Designing a minibinder for a Fusarium lectin domain protein

The target is a ricin B lectin domain-containing protein from Fusarium, and the sequence used here may be just one domain of it.

Target sequence: MSGATVTLNTPQDGDIMYTVQQNEFKEAEYGGEGNKTIFDWSFGPVMNQGCIDLNTYEIKITPTYNGIQAGTLDGSLKDGMGINLDLFTAKGSQRWYLKNGNEIWTNLDIKIVFDGSFQGDYKIMSF

Starting minibinder, 93 residues: SYRNYLKIVARFFENFVKKTAPATVAERRENSEIALEFAKIQAKNEVLTPEVKKLIRELIKILKEILKNLEGGFDKLLGKFEKVVDKIKAFLQ

Structure prediction before any mutation:
């Protein structure tokens, strides 16, 4: 098998945290679905692309770490959402939350191979 | 966006060079194996243009040579690697 792939695990009941793990190498696949308001954010080795429904706060996010897509997370920004990373190039977590009723924010707490640690809170967009 | 994606890919390879230049033989092997697997992923990534993917395939060839020459000739091979990374970065202009 000449490719690596990832396994994206949905949260347990009552939890908001996804987990992504590196499996064997596999061709990268990109997926995503636009809805209401689209966003495309990046910081260092991290990209977050997705959309939010401004009436329901349903949010879909496809995060990419060092160019490796983790899959698409689907949840409510009102509850928050997150992902635990267990990739060959990235470990740690990223979380997304609503701030001030009208802002998508993210918290990074990750270590990237060859790059170092990224810790902090960042605004993705206002709506 | 494509530009942000390419910046991330180039950043990975730049950081590989920085971390690996002063490294021990064991670290050279480990880092080069990681970089090789990353390069193989990116060479098949449909987000990247054919021109960039061609340069990444050159990086793959150099990484395979590095893995055969972890002591003698290593510095020259890493220098060749870095020059190809510079060509990839030229697309960010």
């Amino acid at each position: 098998m000449s490719g690596a792939t990832v396994t994206l695990n949905t949260p347990q009941d009552g939890d908001i945290m996804y987990t992504v793990q590196q499996n064997e190498f596999k061709e990268a696949e990109y997926g995503g679905e636009g809805n209401k308001t689209i966003f495309d954010w990046s910081f260092g080795p991290v990209m977050n692309q997705g959309c939010i429904d401004l009436n329901t706060y349903e949010i879909k996010i496809t995060p990419t770490y060092n160019g490796i897509q983790a899959g698409t997370l689907d949840g409510s920004l009102k509850d928050g959402m997150g992902i635990n990373l267990d990739l060959f190039t990235a470990k740690g977590s990223q979380r997304w939350y609503l701030k001030n009723g009208n802002e998508i924010w993210t918290n990074l707490d990750i270590k990237i191979v060859f790059d170092g640690s990224f810790q902090g809170d960042y605004k993705i967009m206002s709506f | 966006s494509y530009r942000n994606y390419l910046k991330i890919v180039a950043r990975f390879f730049e950081n590989f060079v920085k971390k690996t230049a002063p490294a021990t033989v064991a670290e050279r092997r480990e880092n080069s194996e990681i970089a090789l697997e990353f390069a193989k992923i990116q060479a098949k990534n449909e987000v990247l243009t054919p021109e960039v993917k061609k340069l990444i395939r050159e990086l793959i060839k150099i990484l395979k040579e590095i893995l055969k020459n972890l002591e003698g000739g290593f510095d020259k091979l890493l220098g060749k690697f870095e020059k190809v990374v510079d060509k990839i970065k030229a697309f960010l202009q």

The site combines target strand residues D40, M47 and D115 with loop residues including P45, N66, G67, F88 and F114. The binder faces it with helices 1 and 2. Nothing here is measured in a laboratory: all structures and effects on binding are computed predictions. Each round mutates the best design so far, initially the starting binder, and is judged against it. Mutations carry forward only where stated.

1. What does S1M+I8F do to the starting design? The pair is predicted to be very harmful. In the binder's opening loop, methionine loses the backbone hydrogen bond that S1 makes with target D40. On helix 1, phenylalanine keeps I8's contacts with target P45 and N66 but gives up M47, and binder I41 also leaves target F88. The ring may fit poorly, though either mutation could be responsible.

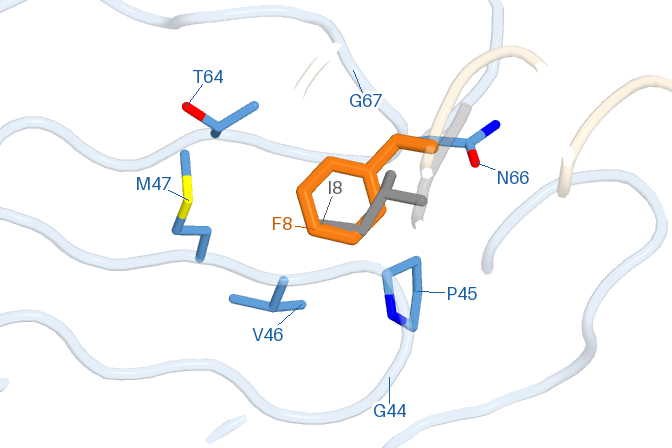
I8F is shown with the old side chain gray, the new one orange, and target residues including P45, M47 and N66 blue. Only one of the repeated predictions is pictured each time, with dashes for its possible hydrogen bonds; the description keeps to bonds found in a majority of the models.

2. How does E37A+K44R fare? It is predicted to be neutral. Both positions lie on helix 2, where alanine still touches target F88 and neither lysine nor arginine at 44 holds a lasting contact. The glutamate's negative charge seems dispensable.

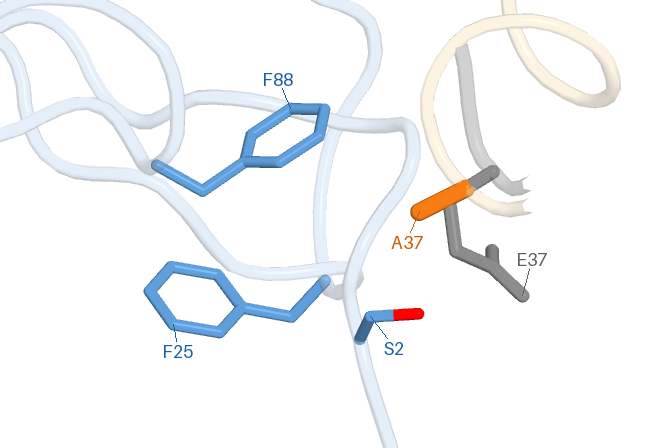
E37A appears with target S2, F25 and F88.

3. What follows from I8Q+F16R? This round is predicted to be strongly deleterious, and the binder cannot be placed reliably on the target. Beforehand, these helix 1 residues cover largely nonpolar surface: I8 meets target P45, M47 and N66, while F16 meets target F114. Polar or charged replacements are plausibly costly to bury there.

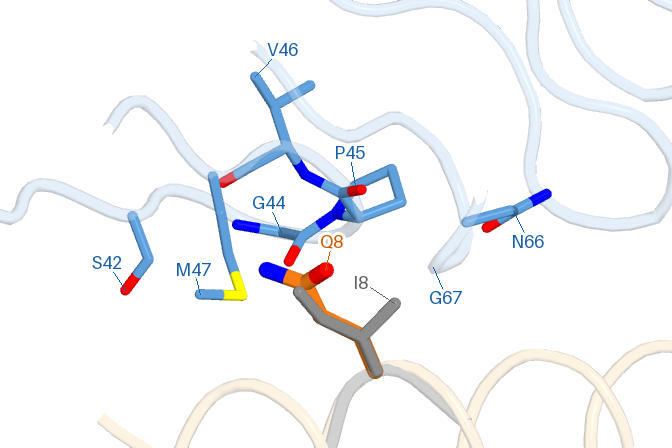
I8Q is laid onto the earlier pose, beside target P45, M47 and N66.

4. Does E37R+P50E change anything? It is predicted to be helpful, and both mutations enter the best design so far. Arginine stays against target F88, position 50 on helix 3 has no stable contact before or after, and binder S1 loses its bond to target D40. A positive charge can interact favorably with an aromatic ring, but the contacts alone do not explain the gain or assign it to either mutation.

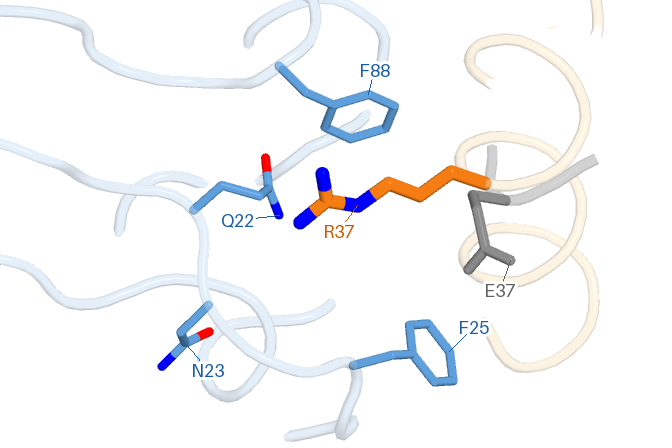
E37R is drawn with target Q22, N23, F25 and F88.

5. What is the effect of N31M+R37A? The combination is predicted to be very harmful. On helix 2, position 31 still touches target F114 and position 37 still touches target F88, while binder F12 adds target V113. These contacts leave the drop unexplained; losing arginine and accommodating methionine are both possible costs.

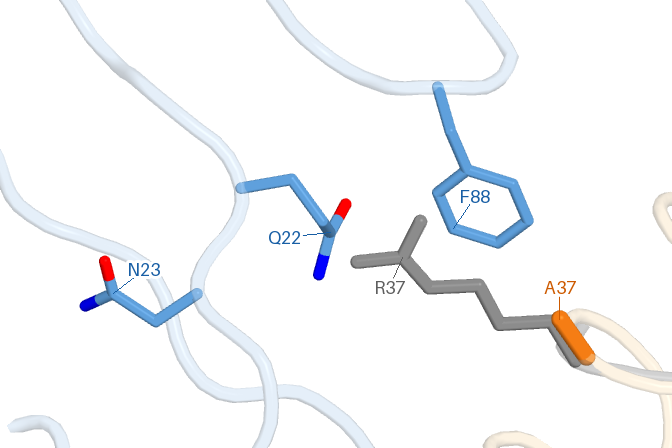
R37A is shown near target Q22, N23 and F88.

6. How does the binder respond to F12V+E46L? The change is predicted to be deleterious. On helix 1, F12 rests against target T89 and F114; valine keeps F114 but trades T89 for N66. Binder F38 gains target I68, and loop position 46 has no lasting partner either way. Valine may fill the space less well than an aromatic ring.

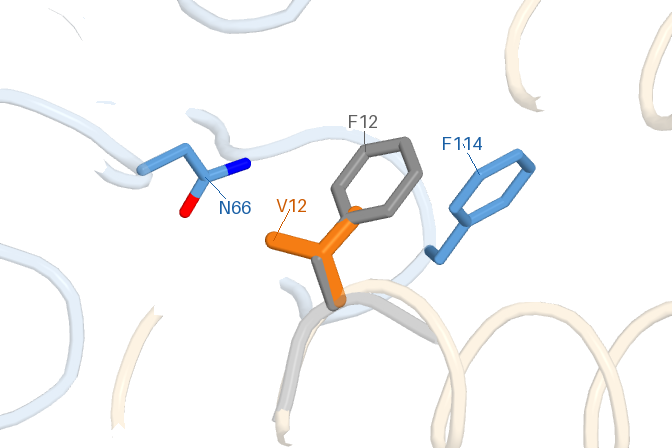
F12V appears with target N66 and F114, the old binder laid onto the new pose.

7. What comes of Y5W+R37K? Together they are predicted to be harmful. On helix 1, tryptophan keeps target M47 and G67 and adds T64 and Q69, but loses tyrosine's hydrogen bond to the G67 backbone. Lysine stays on target F88. Elsewhere, binder I41 gains target I68, while binder F12 and F38 lose target T89 and N66, respectively. Wider contact may not repay the lost bond, although lysine could share the blame.

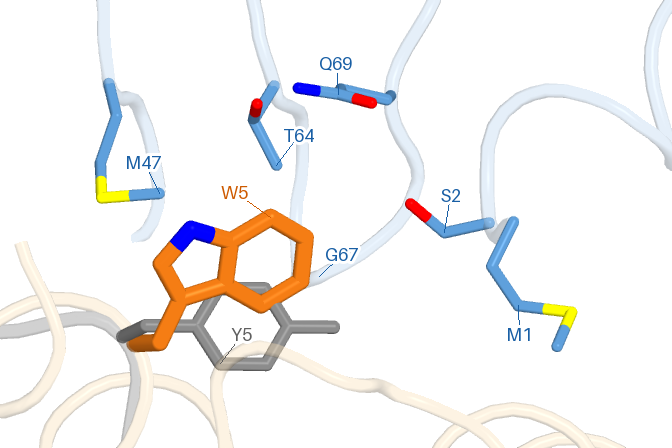
Y5W is drawn among target M47, T64, G67 and Q69.

8. Where does R37Y+K44N lead? It is predicted to be severely deleterious. Tyrosine touches target F88 and hydrogen-bonds to Q22, while position 44 merely shifts from grazing target E27 to grazing S2 and G3. However, binder I34, F38 and I41 all lose target F88, suggesting that the new ring disrupts its neighbors' hold on that residue.

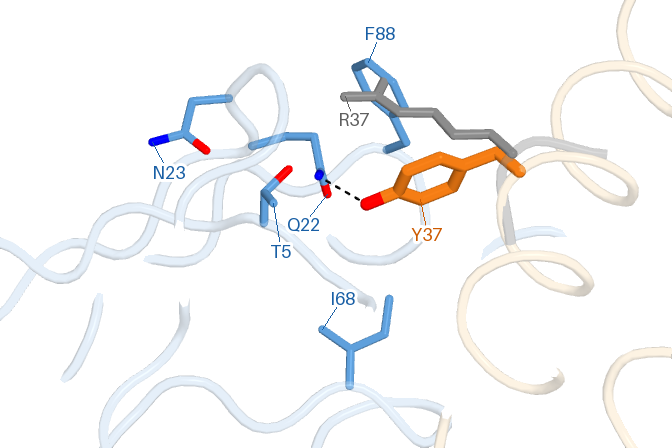
R37Y appears with target Q22, I68 and F88.

9. What does Q42M do alone? This helix 2 mutation is predicted to be beneficial and is carried forward. Glutamine's hydrogen bond to the target G67 backbone gives way to light contact with target N66, G67 and I68. Binder F12 also gains target V113, and binder F38 gains target I68. Methionine may help indirectly, by letting both helices settle against nonpolar surface.

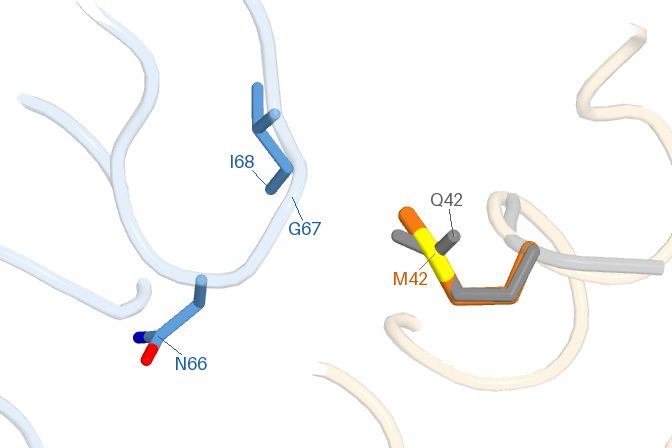
Q42M is shown beside target N66, G67 and I68.

10. Does N45D matter? It is predicted to be harmless, without offering a gain. This loop asparagine only brushes target G67, and aspartate finds no regular partner, while binder V47 picks up target M1. The position appears peripheral.

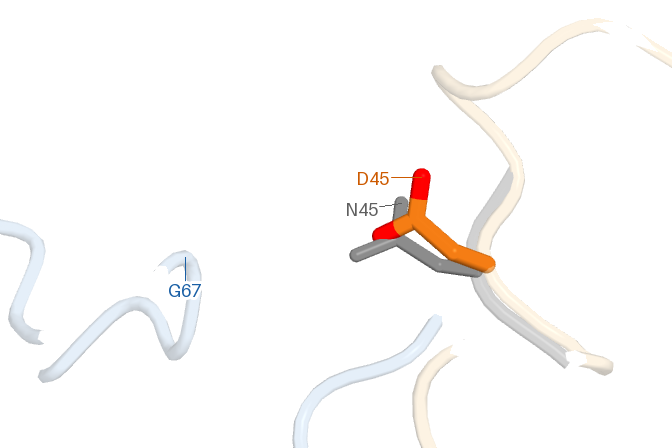
N45D is drawn with target G67.

11. What happens with R37F? The substitution is predicted to be harmful. Phenylalanine touches target F88 as arginine does, but binder F38 and I41 lose that contact. This single mutation echoes round 8 and supports the idea that a ring at 37 competes with its neighbors.

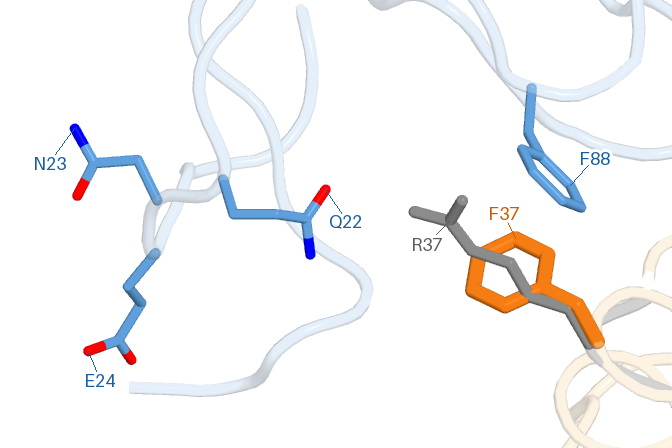
R37F appears near target Q22, N23, E24 and F88.

12. How does R11L+F38I turn out? The pair is predicted to be highly deleterious. On helix 1, leucine exchanges R11's salt bridge with target D115 for contact with G44 and P45. On helix 2, isoleucine keeps target I68 and adds T89 but loses N66 and F88. Binder N4 gains target D40 and S42, yet binder F12 loses target T89 and V113, and binder I41 loses target F88. Both the missing charge pair and the missing ring may contribute.

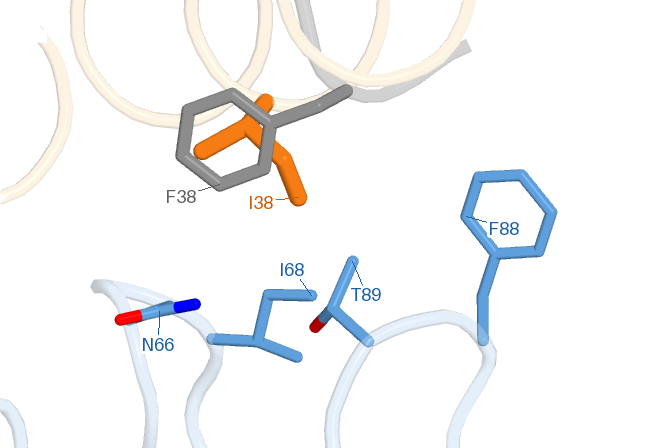
F38I is shown among target N66, I68, F88 and T89.

13. What about I41Q? The mutation is predicted to be neutral. On helix 2, glutamine gives up isoleucine's contact with target T5 but retains F88. Its methylene groups may supply enough nonpolar surface for that ring.

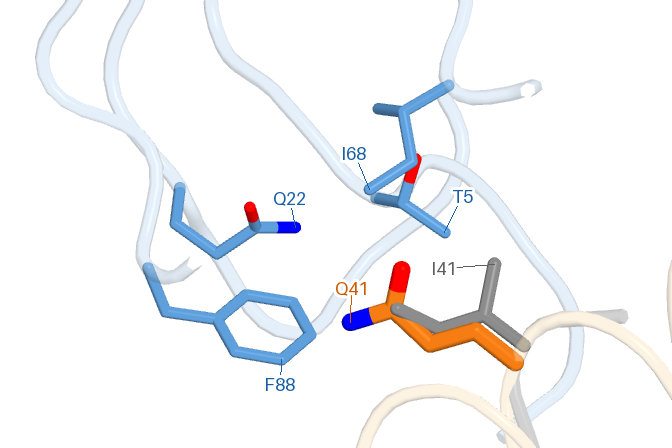
I41Q is drawn with target T5, Q22, I68 and F88.

14. What results from F38Y+E46T? This round is predicted to be helpful, so both mutations join the best design so far. Tyrosine preserves the ring's contacts with target N66, I68 and F88 and adds a hydrogen bond to the N66 backbone. Threonine drops the contact that E46 now has with target S2. The added bond is the likelier explanation, though F38Y is not tried alone.

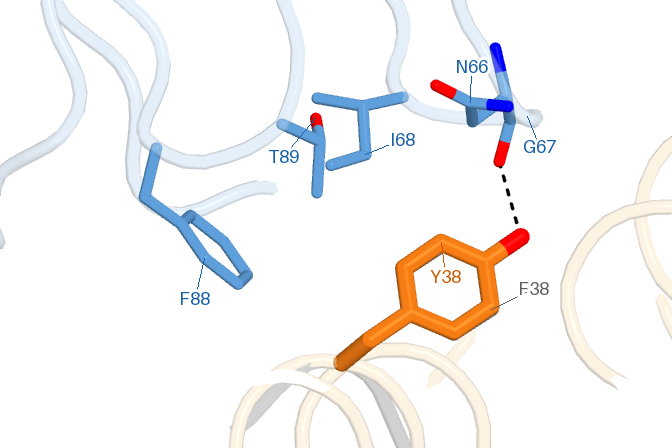
F38Y appears among target N66, G67, I68 and F88.

15. Does K19I make a difference? It is predicted to be neutral. At this helix 1 position, both side chains lie against target F114, suggesting that lysine contributes through its hydrocarbon stem more than its charge.

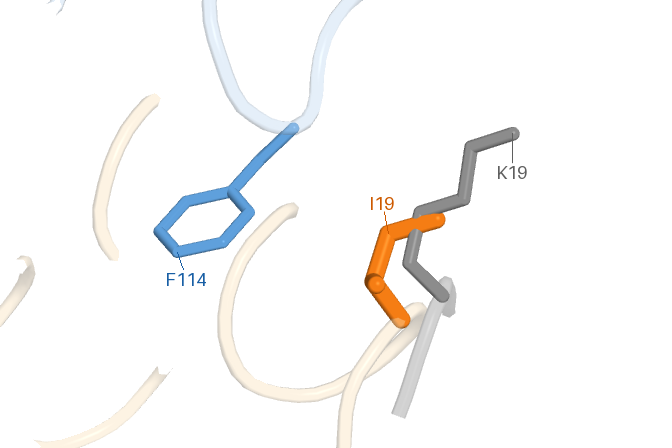
K19I is shown beside target F114.

16. How does F16I+Y38N compare? The combination is predicted to be harmful. Isoleucine still meets target F114. Asparagine keeps target I68, F88 and the bond to the N66 backbone, and adds a bond to T89, but no longer nestles against N66. Binder F12 loses target V113, although binder N4 gains target D40 and S42, and binder Y5 gains target T64. Extra hydrogen bonds apparently do not compensate for removing the aromatic rings.

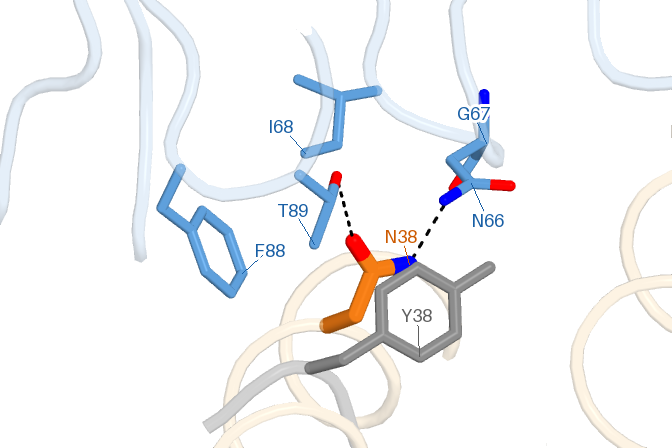
Y38N is drawn with target N66, I68, F88 and T89.

The best design overall comes from round 14 and carries E37R+F38Y+Q42M+E46T+P50E. Relative to the start, this set is predicted to be strongly beneficial, and the interface is modelled with confidence.

Final sequence: SYRNYLKIVARFFENFVKKTAPATVAERRENSEIALRYAKIMAKNTVLTEEVKKLIRELIKILKEILKNLEGGFDKLLGKFEKVVDKIKAFLQ

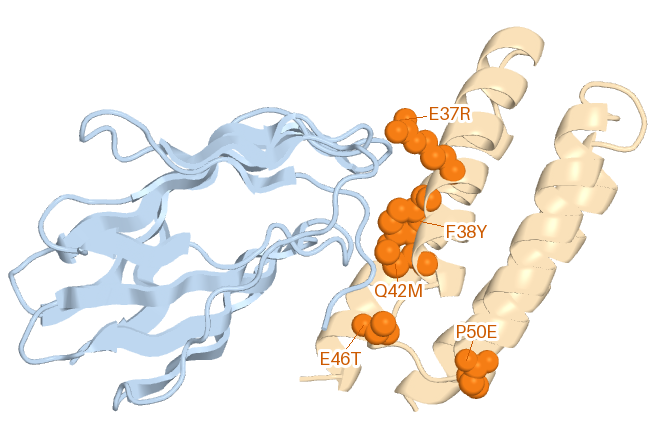
The final complex shows the target in pale blue and the binder in pale orange, with side chains that differ from the start as orange spheres.

The predictions favor a binder that surrounds target F114 and F88 with nonpolar surface. Binder F12, F16 and I34, together with N15, K19 and N31, cover the former, while I34, R37, Y38 and I41 cover the latter. Aromatic rings appear preferable at binder positions 12, 16 and 38, and a branched aliphatic side chain at 8, although that evidence comes from paired mutations. Single mutations favor methionine over glutamine at 42 and arginine over phenylalanine at 37.

The favored design also has well-placed polar contacts: binder Y5 and Y38 bond to the target backbone at G67 and N66, and binder R11 and N15 engage target D115. Binder positions 19, 41 and 45 tolerate the replacements tried. The predictions argue against a ring at 37, polar replacements at 8 and 16 together, and changes that gain new contacts while pulling helix 2 residues away from target F88.